# A nanobody against a Runella lipocalin-like protein

The surface covered by this nanobody (VHH) ran from a short helical stretch, across neighbouring loops, to several strands of a lipocalin-like domain-containing protein from Runella. It offered a mix of nonpolar side chains, acidic groups and exposed backbone. All structures and binding effects described here were computed, and none should be taken as an experimental result.

Target sequence: MNTPLKSIAFGILFIASLISCTKEPSLPPKERFLSDKPWYVTGYTVQLGSRYEDRLSAMPNCLKDDIYVFTAKKQYEYNAGTTKCDPNDPQVIHTGIWSLSEDGNTLKINIKTGDTGLGLYEYKVTELSEHMLQLQFSDGGFVYRLLFEHP

Starting nanobody: QVQLVESGGGLVQPGGSLRLSCAASGFISSIKFMAWFRQAPGKEREGVSWLLISGDEATYVDSVKDRFTISRHNANNTVYLQMNMLKPEDTAIYYCAALGPRGNPFIQSYYDYWGQGTQVTVSS

A model of the two together, with the target as the first chain:
Amino acid sequence: MNTPLKSIAFGILFIASLISCTKEPSLPPKERFLSDKPWYVTGYTVQLGSRYEDRLSAMPNCLKDDIYVFTAKKQYEYNAGTTKCDPNDPQVIHTGIWSLSEDGNTLKINIKTGDTGLGLYEYKVTELSEHMLQLQFSDGGFVYRLLFEHP
Amino acid sequence: QVQLVESGGGLVQPGGSLRLSCAASGFISSIKFMAWFRQAPGKEREGVSWLLISGDEATYVDSVKDRFTISRHNANNTVYLQMNMLKPEDTAIYYCAALGPRGNPFIQSYYDYWGQGTQVTVSS
């Protein structure tokens, strides 16, 4: 269904019109999998030569329930989940914007970091389905893999 | 805004011990993690140990687990790395680093503040 560019007016006096409610265009399939759901980290490894070493089991417990959200409006949120590492931390740790390449293989996140301003992070998408997201990235000359799941 | 100064490096024989110190100054109330990284000759800089400042939860890479201990003294804003049973493979420049509330402390590029490094040499 093709929705006209004119918005359905917020506060339109007549709602029972014969025209269906406005619908946003469908997101590309991979963006639909990623969008508007909580993602939890269930795997985190670093490649050391021919093997991978687990980093998730060593991660502080307060980080293991943290939540990553990518909204349909291209907003990114990193949320402290049910446990905060510091009671004074905000519930939303940081935010930013995200984009997924047309082929769905590159995820970019632009977030505000520390005192240095915005940080741009690029990830290779190696798996993305309704319940599973796997990212690969390099940092400091090492290759890392992050596995996320959505319940 | 945050300054980190390492000390305590030196030359030691295999099996010996050293204690590294990292003194933090400046606007340190925003720091959530402090960590030690090391860079051996010809190798990439790698994480060694991480300390969550709230609650003093410590994390280590497998190669140093049970030999190294990260700890903190609140009164002087200093983080320590006690290194025992040192091996020639531990020879490296050791860097102290600090991270604010950015989440994953294992990502080296998230760290905004770094010390100058201190040399540890383990030789026969």

Residues were numbered sequentially along each chain, without an antibody numbering scheme. Each variant was built on and compared with the baseline, the best design up to that point.

## CDR3 and its neighbouring loops at the target's nonpolar patches

The first variant combined Leu52Phe and Ile107Asp, and its predicted binding was greatly diminished. In the baseline, Leu52 of CDR2 lay against target Cys85, and Ile107 of CDR3 against target Phe137. The variant could not be placed reliably on the target. A carboxylate beside an aromatic ring may have been costly, as may the extra bulk at position 52, but the two effects could not be separated.

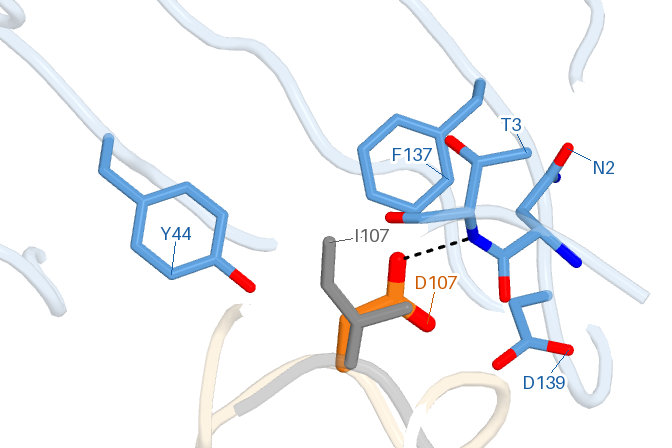
Ile107Asp with target Tyr44, Phe137 and Asp139, showing the old side chain in gray, the new one in orange and target residues in blue. Throughout, dashed lines are the polar contacts of just the one model drawn; only those that persist from model to model count as bonds in the text.

Phe33Tyr, Asn104Asp and Phe106Leu together were flagged for a large predicted loss of affinity. Binder Phe33 had touched target Pro60, and binder Asn104 target Tyr44, while the Phe106 ring had spanned target Tyr44, Arg55, Ala58 and Met59. No dependable binding geometry emerged. Losing that broad ring was a plausible cause, though only one of three candidates.

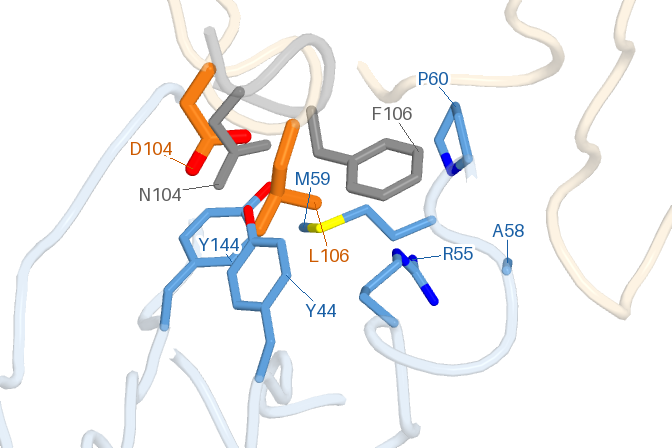
Phe106Leu and Asn104Asp laid onto the baseline's pose, near target Tyr44, Arg55, Ala58 and Met59.

The model suggested that Glu57Pro, Phe106Leu and Ile107Gly left affinity far lower than before. Glu57 of CDR2 had rested on target Pro60, and the two CDR3 residues had covered target Tyr44 and Phe137. Again the variant's placement was uncertain. Shrinking adjacent hydrophobic side chains probably removed useful packing, and proline may also have strained CDR2.

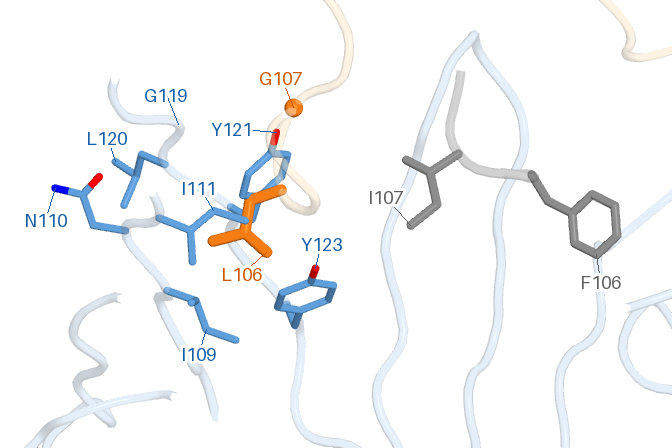
Phe106Leu and Ile107Gly laid onto the baseline's pose, with target Leu120, Tyr121 and Tyr123 among the residues drawn.

## CDR3 at target Phe137 and Tyr44

Grafting Ile107Met and Asp112Asn onto the baseline left its predicted grip about the same. Met107 kept the contact with target Phe137 and reached target Tyr121. Asn112 formed a hydrogen bond to the backbone of target Thr116, which the aspartate had only grazed, and binder Arg102 gained contacts with target Pro90 and Ile93. However, binder Asn104 left target Tyr44, and binder Phe106 left target Arg55 and Ala58. Gains and losses may have cancelled, and neither substitution was kept.

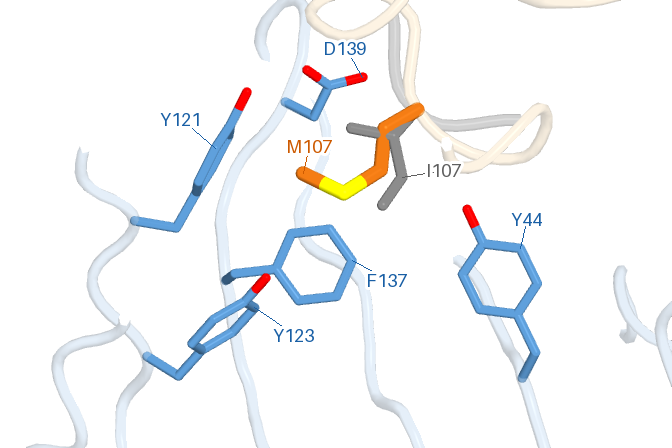
Ile107Met with target Tyr121, Phe137 and Asp139.

Ile107Val had essentially no computed effect on binding. The smaller valine still met target Phe137 and also touched target Asp139. Elsewhere, binder Phe33 reached target Leu63, binder Leu52 reached target Pro60, and binder Asn104 hydrogen-bonded to target Tyr44. Position 107 appeared to accept nonpolar side chains of different sizes, but the added contacts brought no clear benefit, and the starting design remained the baseline.

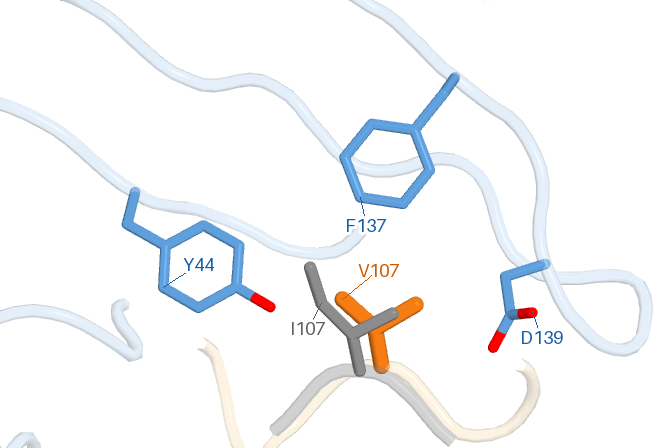
Ile107Val with target Tyr44, Phe137 and Asp139.

In the modelled complex, Thr59Val, Ile107Leu and Tyr110Val together were affinity-enhancing. Leu107 extended beyond target Phe137 to Asp139 and Tyr144. Val59 stayed against target Ala58 but lacked the hydroxyl that had bonded to its backbone, and Val110 gave up the tyrosine's contact with target Tyr121. Binder Asn104 gained a hydrogen bond to target Tyr44, while binder Phe106 lost target Ala58. Leucine may have fitted the aromatic patch better, although it was never tested alone. All three substitutions entered the baseline.

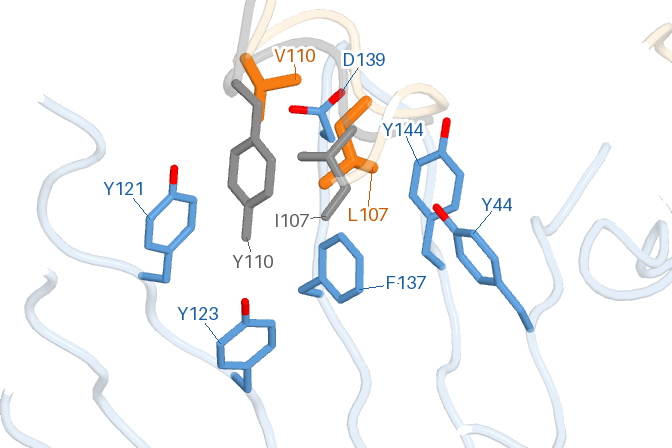
Ile107Leu and Tyr110Val with target Tyr121, Phe137, Asp139 and Tyr144.

With Phe106Met, predicted binding was diminished. The phenylalanine had covered target Tyr44, Arg55 and Met59, whereas methionine met only Tyr44 and Ala58. Binder Asp62 also let go of target Glu53, and binder Arg102 of target Ile93, although binder Glu57 gained a hydrogen bond to the backbone of target Asn61. This single substitution suggested that a flexible nonpolar chain could not stand in for the flat ring, and Phe106 stayed.

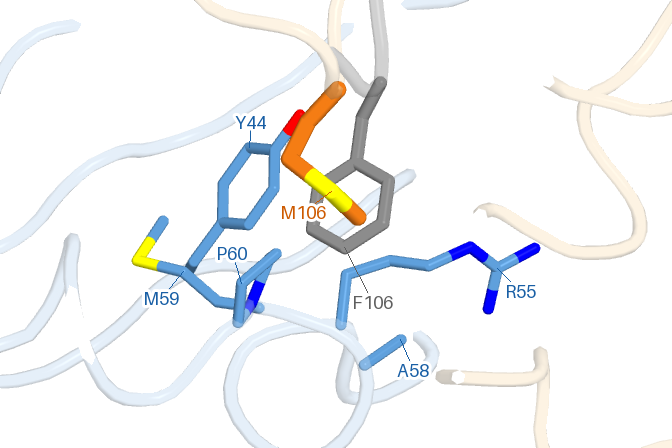
Phe106Met with target Tyr44, Arg55, Ala58 and Met59.

## The target loops around Thr116 and Cys85

Pro101Arg was flagged for a predicted gain in affinity. Neither residue at this CDR3 position held a steady contact with the target in this comparison, and binder Phe33 lost its contact with target Pro60, so the contacts did not explain the result. Altered loop flexibility or attraction to the acidic surface may have contributed. Arg101 was carried forward.

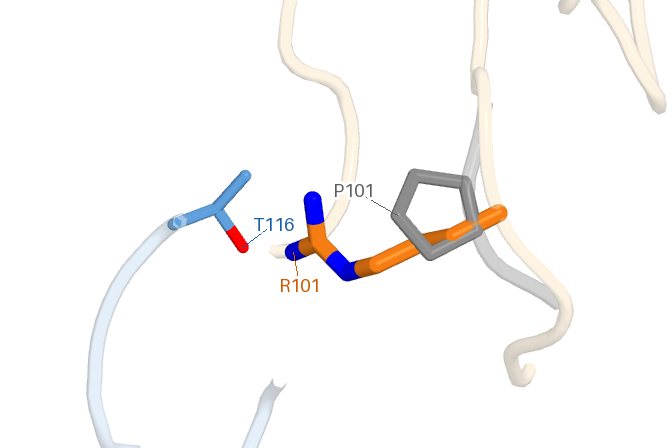
Pro101Arg with target Thr116.

According to the model, Gly55Arg left affinity higher than before. The CDR2 glycine had made no lasting contact, but arginine lay against target Cys62 and hydrogen-bonded to the backbone of target Lys84 and Cys85. A long side chain tipped with hydrogen-bond donors suits exposed backbone carbonyls, which probably accounted for the gain. Arg55 joined the baseline.

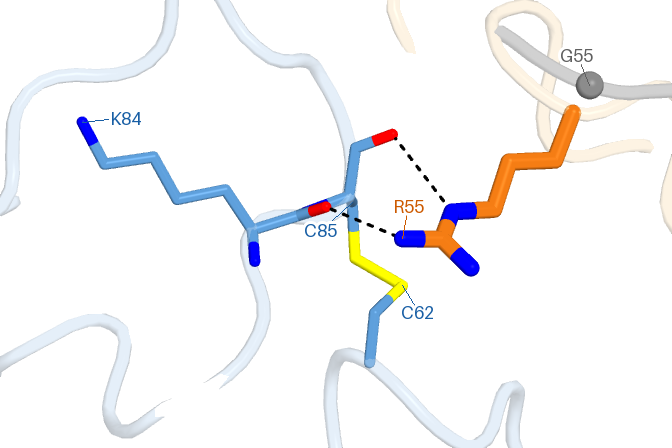
Gly55Arg with target Cys62, Lys84 and Cys85.

Introducing Arg55Gly, Val59Thr and Leu107Val greatly loosened the baseline's predicted grip. Glycine gave up all the arginine's contacts, and Val107 fell short of target Tyr144. Thr59 recovered the hydrogen bond to the backbone of target Ala58 but lost target Pro60, as did binder Leu52. New packing by binder Arg102 and Phe106 did not compensate. Given the preceding variant, removing arginine probably explained part of the drop, and the baseline was retained.

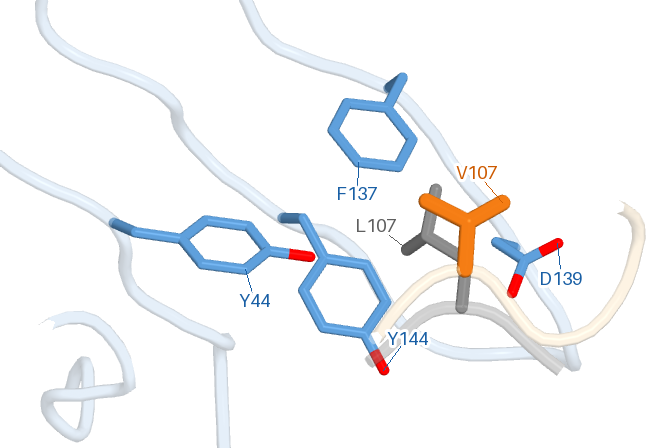
Leu107Val with target Phe137, Asp139 and Tyr144.

## CDR3 along target Tyr44, Leu63 and Asp139

The computed effect of Gly100Leu with Asn104Asp was favorable. Position 100 had no stable target contact before or after, and Asp104 packed against and hydrogen-bonded to target Tyr44 just as asparagine had. Binder Phe33 regained target Pro60. A carboxylate may have accepted the tyrosine's hydrogen bond more strongly, or leucine may have steadied the loop. Both were kept. Asn104Asp had earlier belonged to a much poorer variant, a reminder that a combination says little about each member.

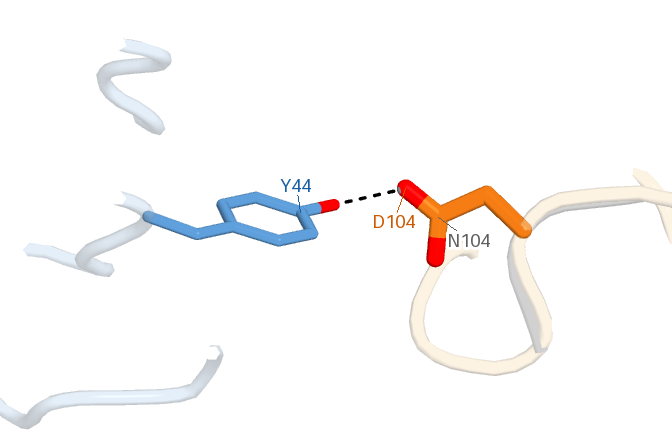
Asn104Asp with target Tyr44.

In the modelled complex, Pro105Phe with Gln108Tyr was roughly affinity-neutral. Phe105 kept target Leu63 and added Pro60, but binder Phe33 lost that same proline, so one ring may simply have replaced another. Tyr108 reproduced the glutamine's contact with target Gly140 and its hydrogen bond to target Asp139, which came from the binder's backbone and needed no particular side chain. The pair was not adopted.

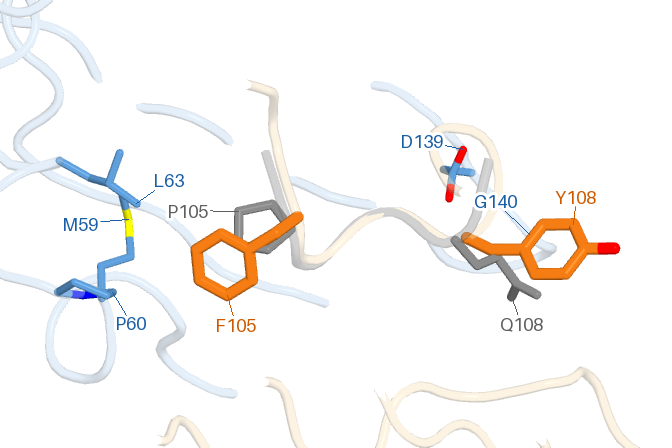
Pro105Phe and Gln108Tyr with target Pro60, Leu63, Asp139 and Gly140.

## CDR2 around target Pro60, with the end of CDR3

In the Leu52Met variant, predicted binding was preserved. Leucine had touched target Pro60 and Cys85, and methionine added Cys62 and Leu63. The backbone of binder Arg102 also bonded to target His94. The cost of ordering a more flexible side chain may have offset its wider reach, and Leu52 remained.

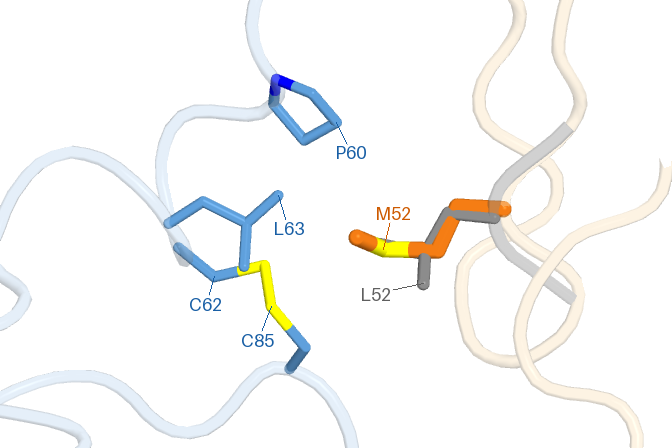
Leu52Met with target Pro60, Cys62, Leu63 and Cys85.

Val59Trp with Gln108Asn registered as making little difference to predicted affinity. Tryptophan added target Met59 and Leu63 to the valine's contacts with Ala58 and Pro60, while Asn108 behaved like glutamine. Binder Arg102 and Pro105 lost target Leu63, with Arg102 gaining contacts at target Asp89 and His94, and binder Phe33 shifted from target Pro60 to Leu63. The large ring seemed mainly to redistribute packing, and the baseline stood.

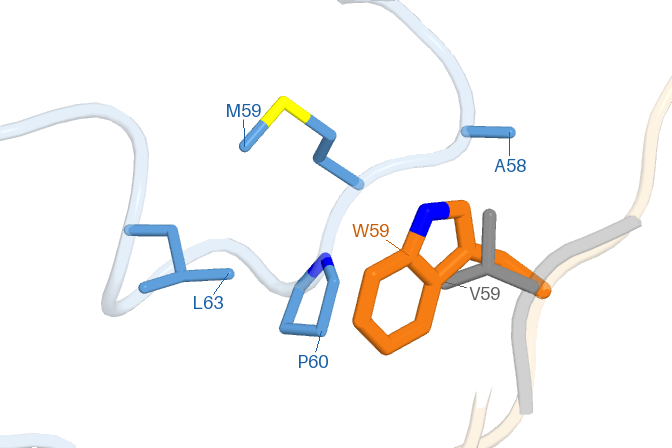
Val59Trp with target Ala58, Met59, Pro60 and Leu63.

The model indicated that Leu52Thr with Leu107Lys left affinity lower than before. Thr52 retained target Pro60 but lost Cys85. Binder Ser54 and Arg55 also lost their hydrogen bonds to that cysteine's backbone, despite forming other contacts nearby. Lys107 retained target Phe137 and Asp139 but lost Tyr144, and made no salt bridge to the aspartate. Either the disturbed CDR2 contacts or a charge on the aromatic patch could have been responsible. Both leucines stayed.

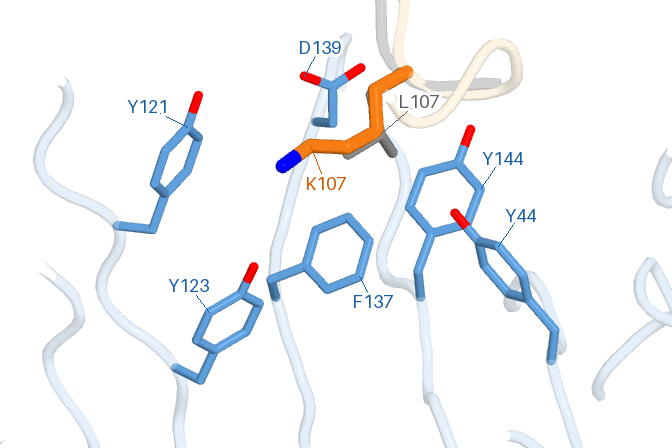
Leu107Lys with target Phe137, Asp139 and Tyr144.

Grafting Leu52Tyr and Val110Asp onto the baseline loosened its predicted grip. Tyr52 added target Leu63 to Pro60 and Cys85, and Asp110 hydrogen-bonded to target Tyr121 where valine had made no steady contact. Among other shifts, binder Arg55 lost its bond to the backbone of target Lys84, and binder Phe33 and Val59 both lost target Pro60. The tyrosine may have crowded its neighbours, or the aspartate may have paid too much to shed water. Neither was kept.

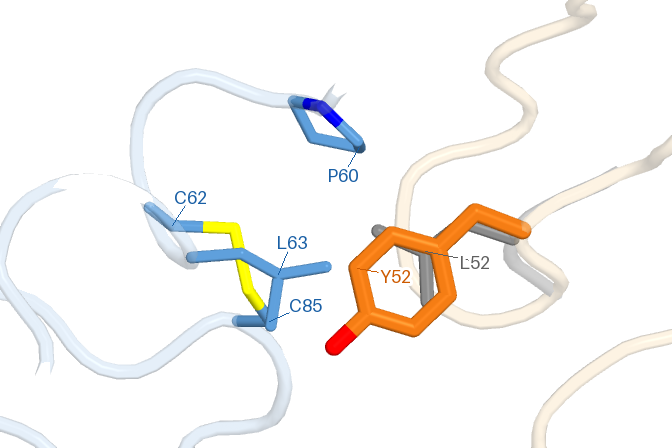
Leu52Tyr with target Pro60, Cys62, Leu63 and Cys85.

## The whole interface

The best design carried Gly55Arg, Thr59Val, Gly100Leu, Pro101Arg, Asn104Asp, Ile107Leu and Tyr110Val. It was predicted to bind far better than the starting nanobody, and its interface was modelled with confidence.

Final nanobody: QVQLVESGGGLVQPGGSLRLSCAASGFISSIKFMAWFRQAPGKEREGVSWLLISRDEAVYVDSVKDRFTISRHNANNTVYLQMNMLKPEDTAIYYCAALLRRGDPFLQSVYDYWGQGTQVTVSS

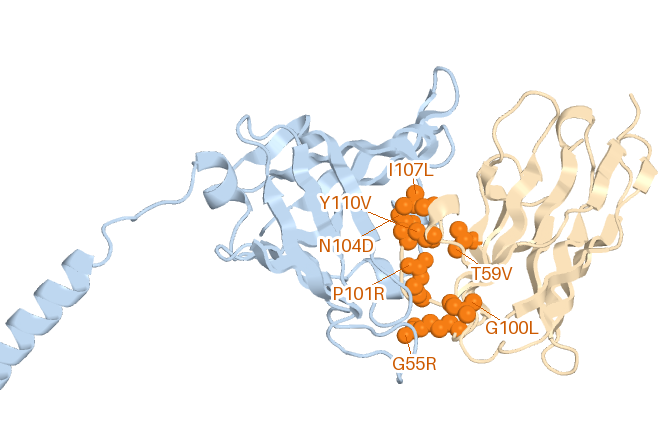
The final complex, with the target in pale blue, the binder in pale orange and side chains that differ from the start as orange spheres.

In CDR3, the predictions favored phenylalanine at 106, across target Tyr44, Arg55 and Met59, and a nonpolar side chain at 107, where leucine reached target Phe137 and Tyr144. Beside them, binder Asp104 hydrogen-bonded to target Tyr44, while Ser109 and the backbone of the tolerant position 108 held target Asp139. Arginine was favored at 101 for unclear reasons, though it touched target Thr116 in the final complex.

In CDR2, the predictions favored arginine at 55 to bond with the backbone of target Lys84 and Cys85, with leucine or methionine at 52 and valine sufficient at 59. Basic binder residues met the nearby acids through salt bridges, Lys32 with target Asp86 and Asp89 and Arg102 with target Asp66 and Asp89, although neither position was varied.

The predictions argued most directly against replacing binder Phe106 or returning binder Arg55 to glycine. Charged residues or glycine at 107, and aromatic residues or threonine at 52, also appeared only in poorer variants, though always alongside other substitutions. Extra bulk around target Pro60 and Leu63 brought no predicted gain and often came at the expense of a neighbour's contacts.